# A nanobody against a GntR family regulator

A glutamate near the end of a helix marks this site on a GntR family transcriptional regulator from Eubacteriales. Beside it lie a leucine-rich surface and an N-terminal loop carrying both acidic and basic side chains.

Target sequence: MFSIDFRNPKPIYEQLSDSIEKLAIKGILKPDEQLPSVRQLAMELSINPNTIQRAYTALESKGITYSVKGRGSFICPNCKDAINNRLENIKNEIQKLVYEARDIGATDDLISSWIK

Starting nanobody: QVQLQESGGGLVAAGGSLRLSCAASGNISRVLERGWYRQAPGKERELVASISRGGRTNYADSVKGRFTISRDNAKNTVYLAMASLKPEDTAVYYCAASPRFTFKPSLITEETFDYWGQGTQVTVSS

Predicted complex (target, then binder):
């Protein structure tokens, strides 16, 4: 999904950060490409700049973008670390769910059968 | 619900000009993209131009430099000024609106748009 949709129940800051992340991973947003300023994008979407700032902050913490003081936000040239970090977070969430399943009685065979 | 009404179509000689209007009504507060599509007989509907709430525009290569999309926020109306018209521009022109915003305008597709007008005929005589 590469668009922002106000009808979607997902928070706008999350839609924006997910959209930019996917575009960067696919190479549609190129290395070192400058993102629109927080103010410009807030005007475009007619939303609070803090929402845009939250999305940009999340992207930077994930290693998808970097900031240059006085110049704005840019796509990181090497997104492999960001992909690996996302996969590690997914792994941890899977492990938590597996722990929960075992705690209520699931066997290892049952849990393994859920994976194709 | 969003209702769209086109006006301004008609017959015009090649090289001439025409201005289409699209008035929007209903629940328009979250309309983020407005656009014009056209469909010639026997052809698929194609994007002509789009404009975002913030004024970012996108044009099909075939109309760049000849057509201009604009908006009047006070009237909730989007315009398509068409100049240097060619017989190839003959089509039914549809206005469209979307509650979606696409980060790169080049990713806008027909499926981006949820609301459509009924169309207005533009005929360019040779």
């Amino acid at each position: 999904m590469f668009s922002i949709d106000f009808r979607n129940p997902k928070p706008i800051y999350e839609q924006l950060s997910d959209s930019i992340e996917k575009l960067a991973i696919k190479g549609i947003l190129k290395p070192d490409e400058q993102l629109p300023s927080v103010r410009q994008l807030a005007m475009e979407l007619s939303i609070n700049p803090n929402t845009i700032q939250r999305a940009y902050t999340a992207l930077e913490s994930k290693g998808i973008t970097y900031s240059v003081k006085g110049r704005g936000s840019f796509i990181c040239p090497n997104c492999k670390d960001a992909i690996n970090n996302r996969l590690e977070n997914i792994k941890n969430e899977i492990q938590k769910l597996v722990y929960e399943a075992r705690d209520i009685g699931a066997t290892d065979d049952l849990i393994s059968s859920w994976i194709k | 619900q969003v209702q769209l009404q086109e006006s301004g179509g008609g017959l015009v000689a090649a090289g001439g000009s025409l201005r289409l209007s699209c008035a929007a009504s209903g629940n328009i507060s979250r309309v983020l993209e407005r656009g014009w599509y056209r469909q010639a007989p026997g052809k698929e509907r194609e994007l002509v131009a789009s404009i975002s709430r913030g004024g970012r525009t996108n044009y099909a290569d075939s109309v760049k430099g000849r057509f201009t999309i604009s908006r009047d926020n006070a009237k909730n109306t989007v315009y398509l000024a068409m100049a240097s018209l060619k017989p190839e521009d003959t089509a039914v022109y549809y206005c469209a609106a979307s509650p979606r915003f696409t980060f790169k305008p080049s990713l806008i597709t027909e499926e981006t748009f949820d609301y459509w007008g009924q169309g207005t005929q533009v005929t360019v005589s040779s």

All structures and binding effects here are computed predictions, not laboratory measurements. Numbering runs sequentially along each chain and follows no antibody scheme.

Initially, the binder's CDR1 loop rests on target Phe6, CDR2 gathers around that glutamate, Glu44, and CDR3 spans the target's N-terminal loop and helices.

## The Phe6 and Leu45 edge

The Leu32Phe/Thr102Val variant is predicted to bind more strongly than the starting design. In CDR1, Phe32 keeps leucine's contact with target Phe6 and also reaches Leu45. In CDR3, Val102 only grazes target Phe2 and Ser3, as threonine does. Added hydrophobic packing may help, though neither mutation is tested alone. Both are carried forward.

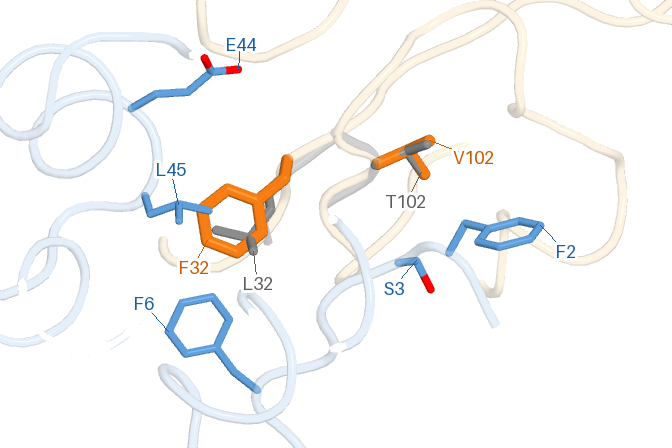
Leu32Phe/Thr102Val, with old side chains gray, new ones orange, and target residues, including Phe2, Phe6 and Leu45, blue. The close-ups each come from a single predicted structure, whose polar contacts are dashed; the discussion ignores those that don't recur across predictions.

Honestly, the Phe32Met/Arg53Gly mutant looks like a step backward in predicted binding. Met32 holds target Phe6 but loses Leu45. Glycine removes the CDR2 arginine that lies against target Glu44 and hydrogen-bonds to its backbone and to Ser46. Either loss could be responsible.

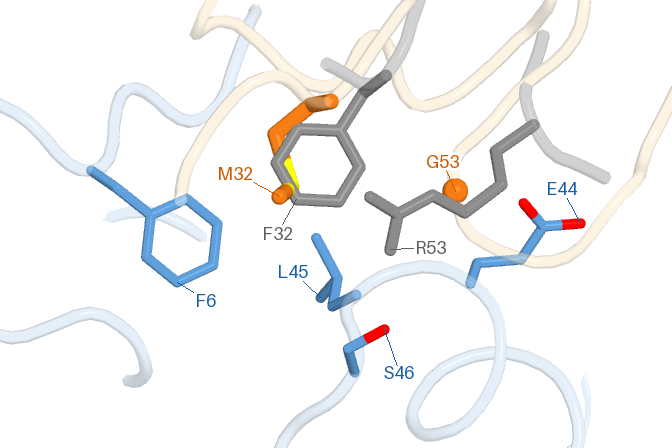
Phe32Met/Arg53Gly beside target Phe6, Glu44, Leu45 and Ser46.

## Between Ile4 and the Glu44 helix

Consider Phe101Pro. Relative to the best design so far, predicted affinity is sharply lowered. Phe101 in CDR3 nestles among target Ile4, Leu41, Glu44 and Leu45, and its backbone hydrogen-bonds to that of Ile4. Proline lacks both the aromatic ring and a backbone NH, which may explain why this candidate cannot be placed reliably.

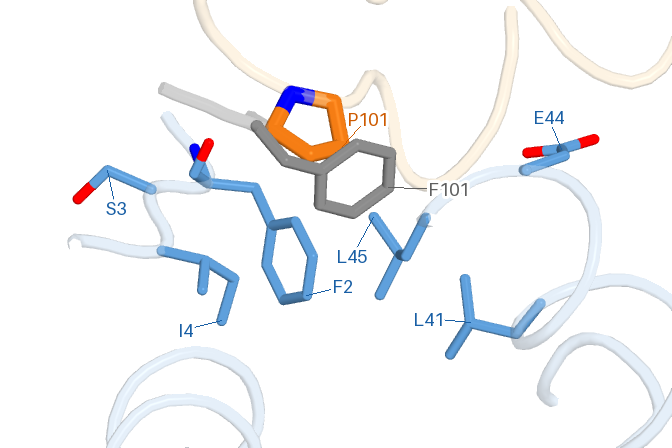
Phe101Pro with target Ile4, Leu41, Glu44 and Leu45.

The Phe101Tyr variant is expected to bind on par with the best design so far. Tyrosine preserves the packing and the backbone bond, suggesting that the site has room for a hydroxyl. Phe101 stays.

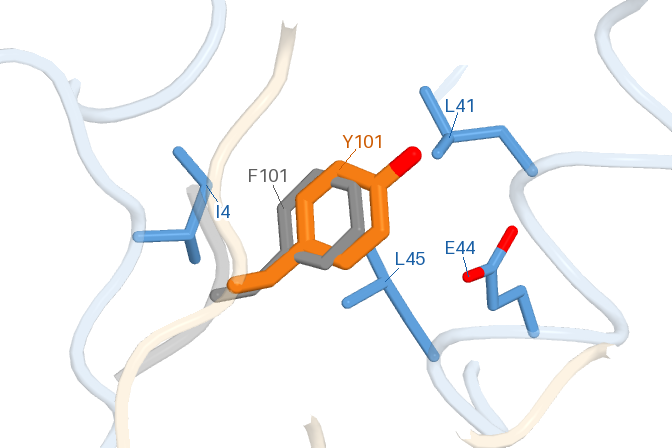
Phe101Tyr among target Ile4, Leu41, Glu44 and Leu45.

## Along the N-terminal loop

The Arg30Tyr/Arg56Thr/Arg100Met mutant looks like a large step backward in modelled binding. Beforehand, binder Arg30 touches target Phe6 and bonds to the Leu45 backbone, while Arg56 and Arg100 form salt bridges with target Glu44 and Asp5, respectively. No trustworthy complex emerges without them. Lost charge pairing is a plausible cause, but the three effects cannot be separated.

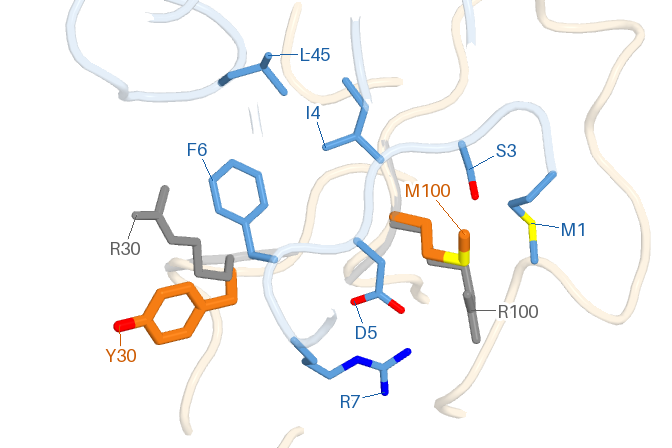
Arg100Met and Arg30Tyr laid onto the earlier design's pose, near target Asp5, Phe6, Arg7 and Leu45.

Consider Asp114Trp. Predicted affinity falls below that of the best design so far. This CDR3 aspartate pairs with target Arg7, whereas tryptophan finds no lasting partner. The binder gains contacts with target Met1 and Phe2, but Arg100 leaves target Asp5 and Pro99 leaves Arg7. The aspartate's salt bridge may therefore help keep the loops aligned.

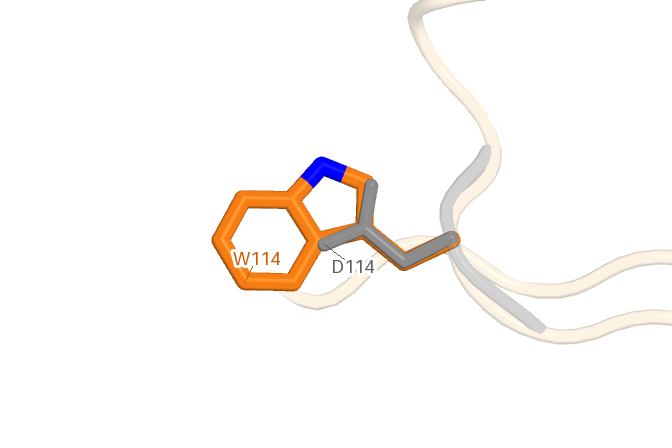
Asp114Trp, with the old binder laid onto the new pose and no target residue near enough to draw.

The Phe101Lys variant is predicted to bind far more weakly than the best design so far, and its placement is unresolved. A flexible, charged chain is probably a poor substitute for a ring among target Ile4, Leu41 and Leu45, even with Glu44 nearby.

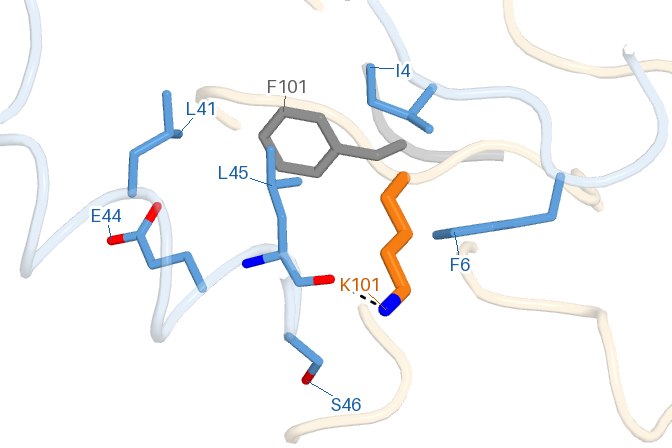
Phe101Lys with target Ile4, Leu41, Glu44 and Leu45.

Honestly, the Arg100Tyr mutant looks like a setback in computed binding. Tyrosine lies against target Met1 and Ser3, giving up the salt bridge to Asp5. The binder shifts, Phe32 leaves target Phe6, and Phe101 trades its backbone bond with target Ile4 for one with Phe2. The new packing apparently does not compensate.

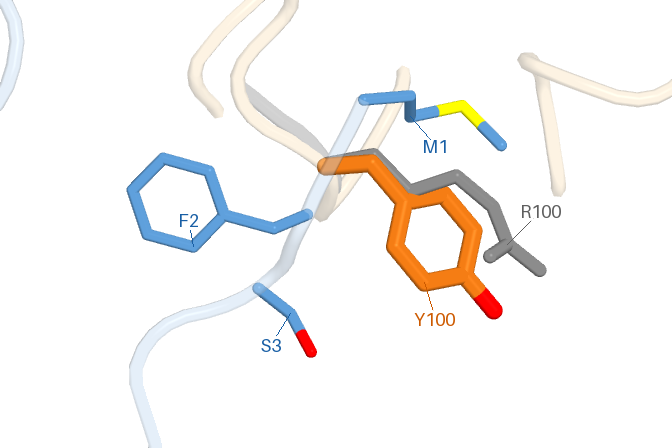
Arg100Tyr near target Met1, Phe2 and Ser3, with the old binder laid onto the new pose.

## The hydrophobic face of the helices

Consider Phe103Leu. Relative to the best design so far, predicted affinity is raised. Phe103 in CDR3 touches target Leu16, Ile20, Leu23, Leu29, Leu35 and Pro36, while leucine keeps Ile20 and Pro36. The contacts alone do not explain the gain, although a smaller hydrophobic side chain may fit with less strain. Leu103 is carried forward.

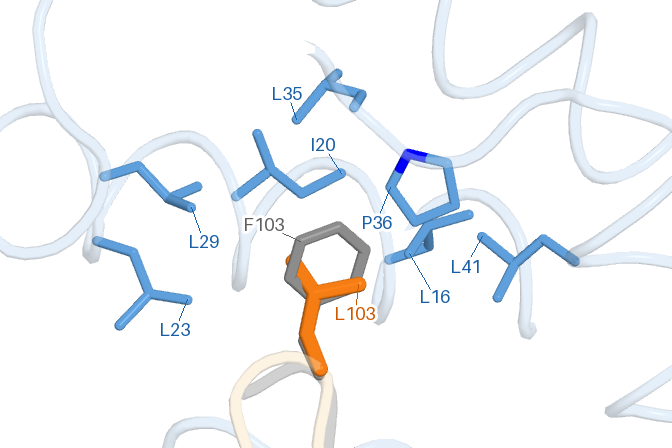
Phe103Leu amid target residues including Leu16, Ile20, Leu23 and Pro36.

The Phe32Tyr/Phe101His variant is expected to bind much more weakly than the best design so far. Both mutations add polarity where phenylalanines meet hydrophobic target residues, including Ile4, Phe6 and Leu45. No dependable pose results. Since tyrosine is tolerated at binder position 101, the cause may be histidine's smaller, more polar ring, the hydroxyl at position 32, or both.

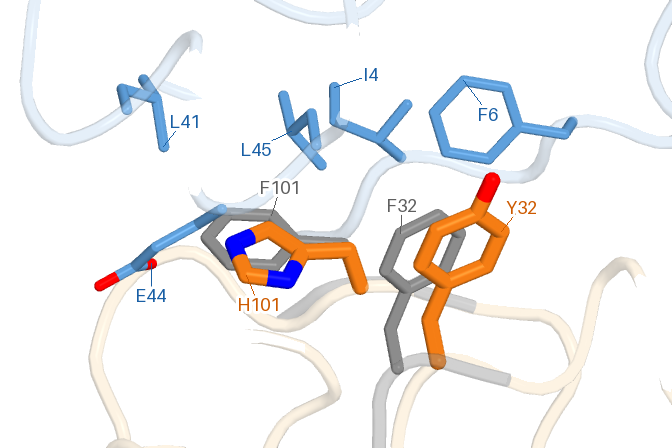
Phe32Tyr/Phe101His with target Ile4, Phe6, Leu41 and Leu45.

## Around the target's first residues

The Arg56Lys/Val102Trp/Leu107Ile mutant looks like a step backward in predicted binding. Lys56 keeps the charge but loses the salt bridge to target Glu44, and binder Arg53 and Gly54 lose their bonds there too. Trp102 gains packing against target Met1 and Phe2, but Ile107 gives up leucine's hold on target Phe2, Leu23 and Ile28. Even conservative swaps may fail when reach or branching changes.

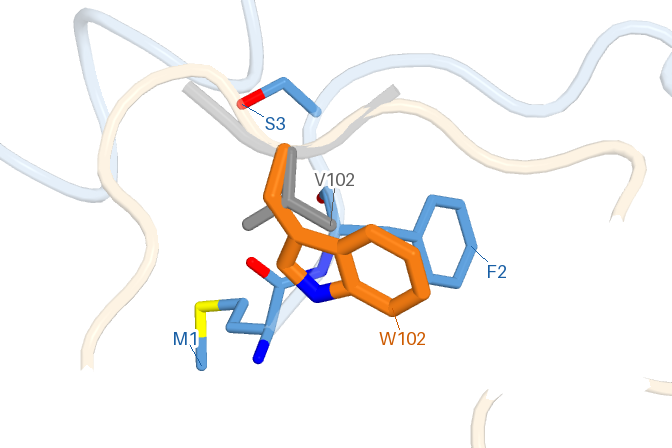
Val102Trp beside target Met1, Phe2 and Ser3.

Consider Arg100Glu. Computed affinity drops far below that of the best design so far. Glutamate forfeits the pairing with target Asp5 and merely brushes Met1, Phe2 and Ser3. The binder shifts, and Phe32 loses target Phe6. Repulsion from Asp5 could explain why this charge reversal costs more than neutral tyrosine.

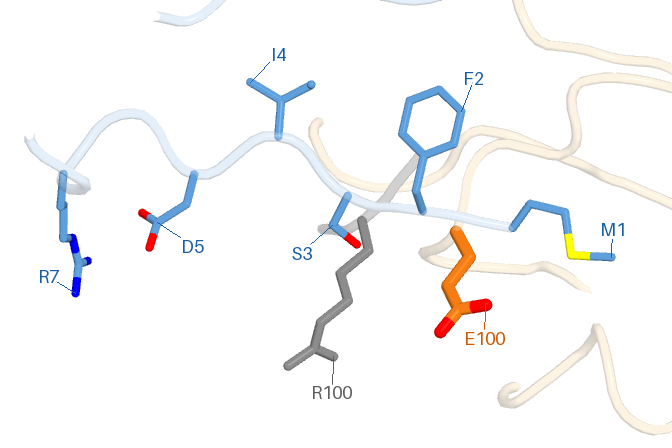
Arg100Glu with target Met1 through Asp5, and Arg7.

## Glu44 and its surroundings

The Ser52Tyr/Phe101Tyr variant is predicted to bind more weakly than the best design so far. Tyr101 adds a hydrogen bond to target Glu44, but Tyr52 loses serine's bond to it, and the Gly54 backbone bond and Arg56 salt bridge also disappear. Phe101Tyr alone is neutral in an earlier candidate, so suspicion falls on the bulk of Tyr52.

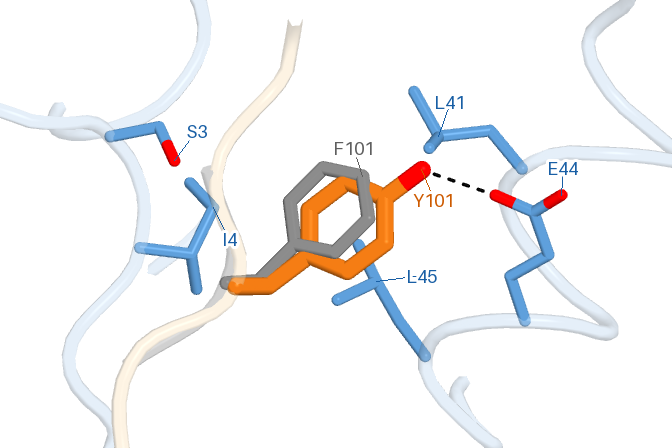
Phe101Tyr with target Ser3, Ile4, Leu41, Glu44 and Leu45.

Honestly, the Phe32Leu/Pro99Leu/Phe101Tyr mutant looks like an improvement in predicted binding. Each new residue keeps its predecessor's target partners: Leu32 meets Phe6 and Leu45, Leu99 meets Arg7, and Tyr101 sits between Ile4 and the helix. Binder Leu103 gains target Leu41, while Arg53 and Arg56 lose polar links to target Glu44, and Lys104 its bond to target Ile28. These contacts do not clearly explain the gain, and no single mutation can claim it. All three are carried forward.

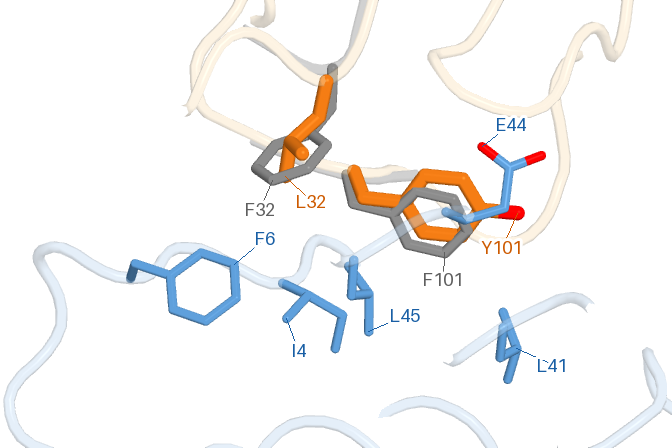
Phe101Tyr and Phe32Leu against target Ile4, Phe6, Leu41 and Leu45.

Consider Ser52Tyr/Arg53Gln/Gly55Ser. Relative to the best design so far, modelled affinity is lowered. Tyr52 leans on target Glu44 without serine's hydrogen bond, Gln53 only skims where arginine packs against Glu44 and Ser46, and Ser55 makes no stable contact. Binder Arg56 and Tyr101 gain polar links to Glu44, but Gly54 loses its bond and Leu103 slips off target Ile20 and Leu23. Reshaping CDR2 seems to disturb CDR3 as well.

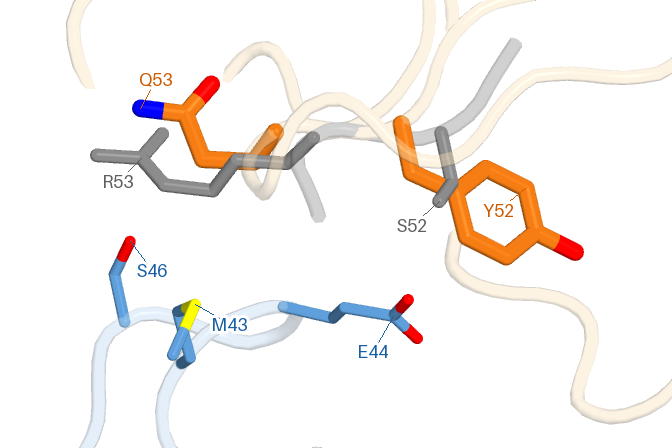
Arg53Gln and Ser52Tyr beside target Met43, Glu44 and Ser46.

The Ser52Tyr/Arg100Lys variant is expected to bind far more weakly than the best design so far. Target Glu44 again loses its bonds from binder positions 52 and 54 while gaining Arg56 and Tyr101, and binder Arg30 releases the target's Leu45 backbone. Lys100 keeps arginine's packing against target Ser3 and Asp5, so the contacts leave the size of the drop unexplained.

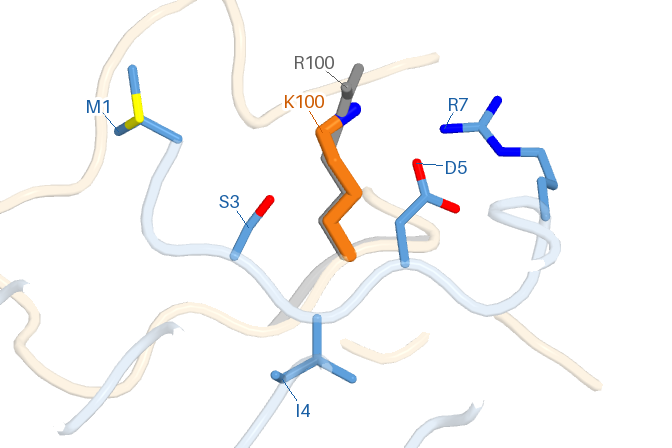
Arg100Lys near target Ser3, Asp5 and Arg7.

## The whole interface

The best design overall is the Phe32Leu/Pro99Leu/Phe101Tyr candidate, which differs from the start by Pro99Leu/Phe101Tyr/Thr102Val/Phe103Leu. Its predicted binding is far better than the starting nanobody's, and its interface is modelled with moderate confidence.

Final nanobody: QVQLQESGGGLVAAGGSLRLSCAASGNISRVLERGWYRQAPGKERELVASISRGGRTNYADSVKGRFTISRDNAKNTVYLAMASLKPEDTAVYYCAASLRYVLKPSLITEETFDYWGQGTQVTVSS

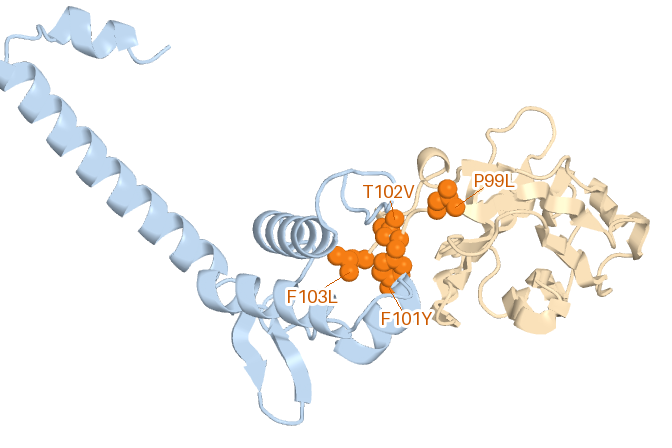
The final complex, with the target pale blue, the binder pale orange, and side chains that differ from the start as orange spheres.

The predictions favor phenylalanine or tyrosine at binder position 101, packed against target Leu41 and Leu45 and backbone-bonded to Ile4. They prefer leucine to phenylalanine at 103. The better candidates also keep leucine or phenylalanine at 32 against target Phe6, and Leu107 on the hydrophobic surface.

Around this core, they favor Arg100 beside target Asp5, Asp114 paired with target Arg7, and a small Ser52 with Arg53 and Gly54 around target Glu44. They disfavor proline or lysine at 101, glutamate or tyrosine at 100, and tryptophan at 114. Tyrosine at 52 is probably also best avoided: although never tested alone, it appears only in candidates predicted to bind more weakly.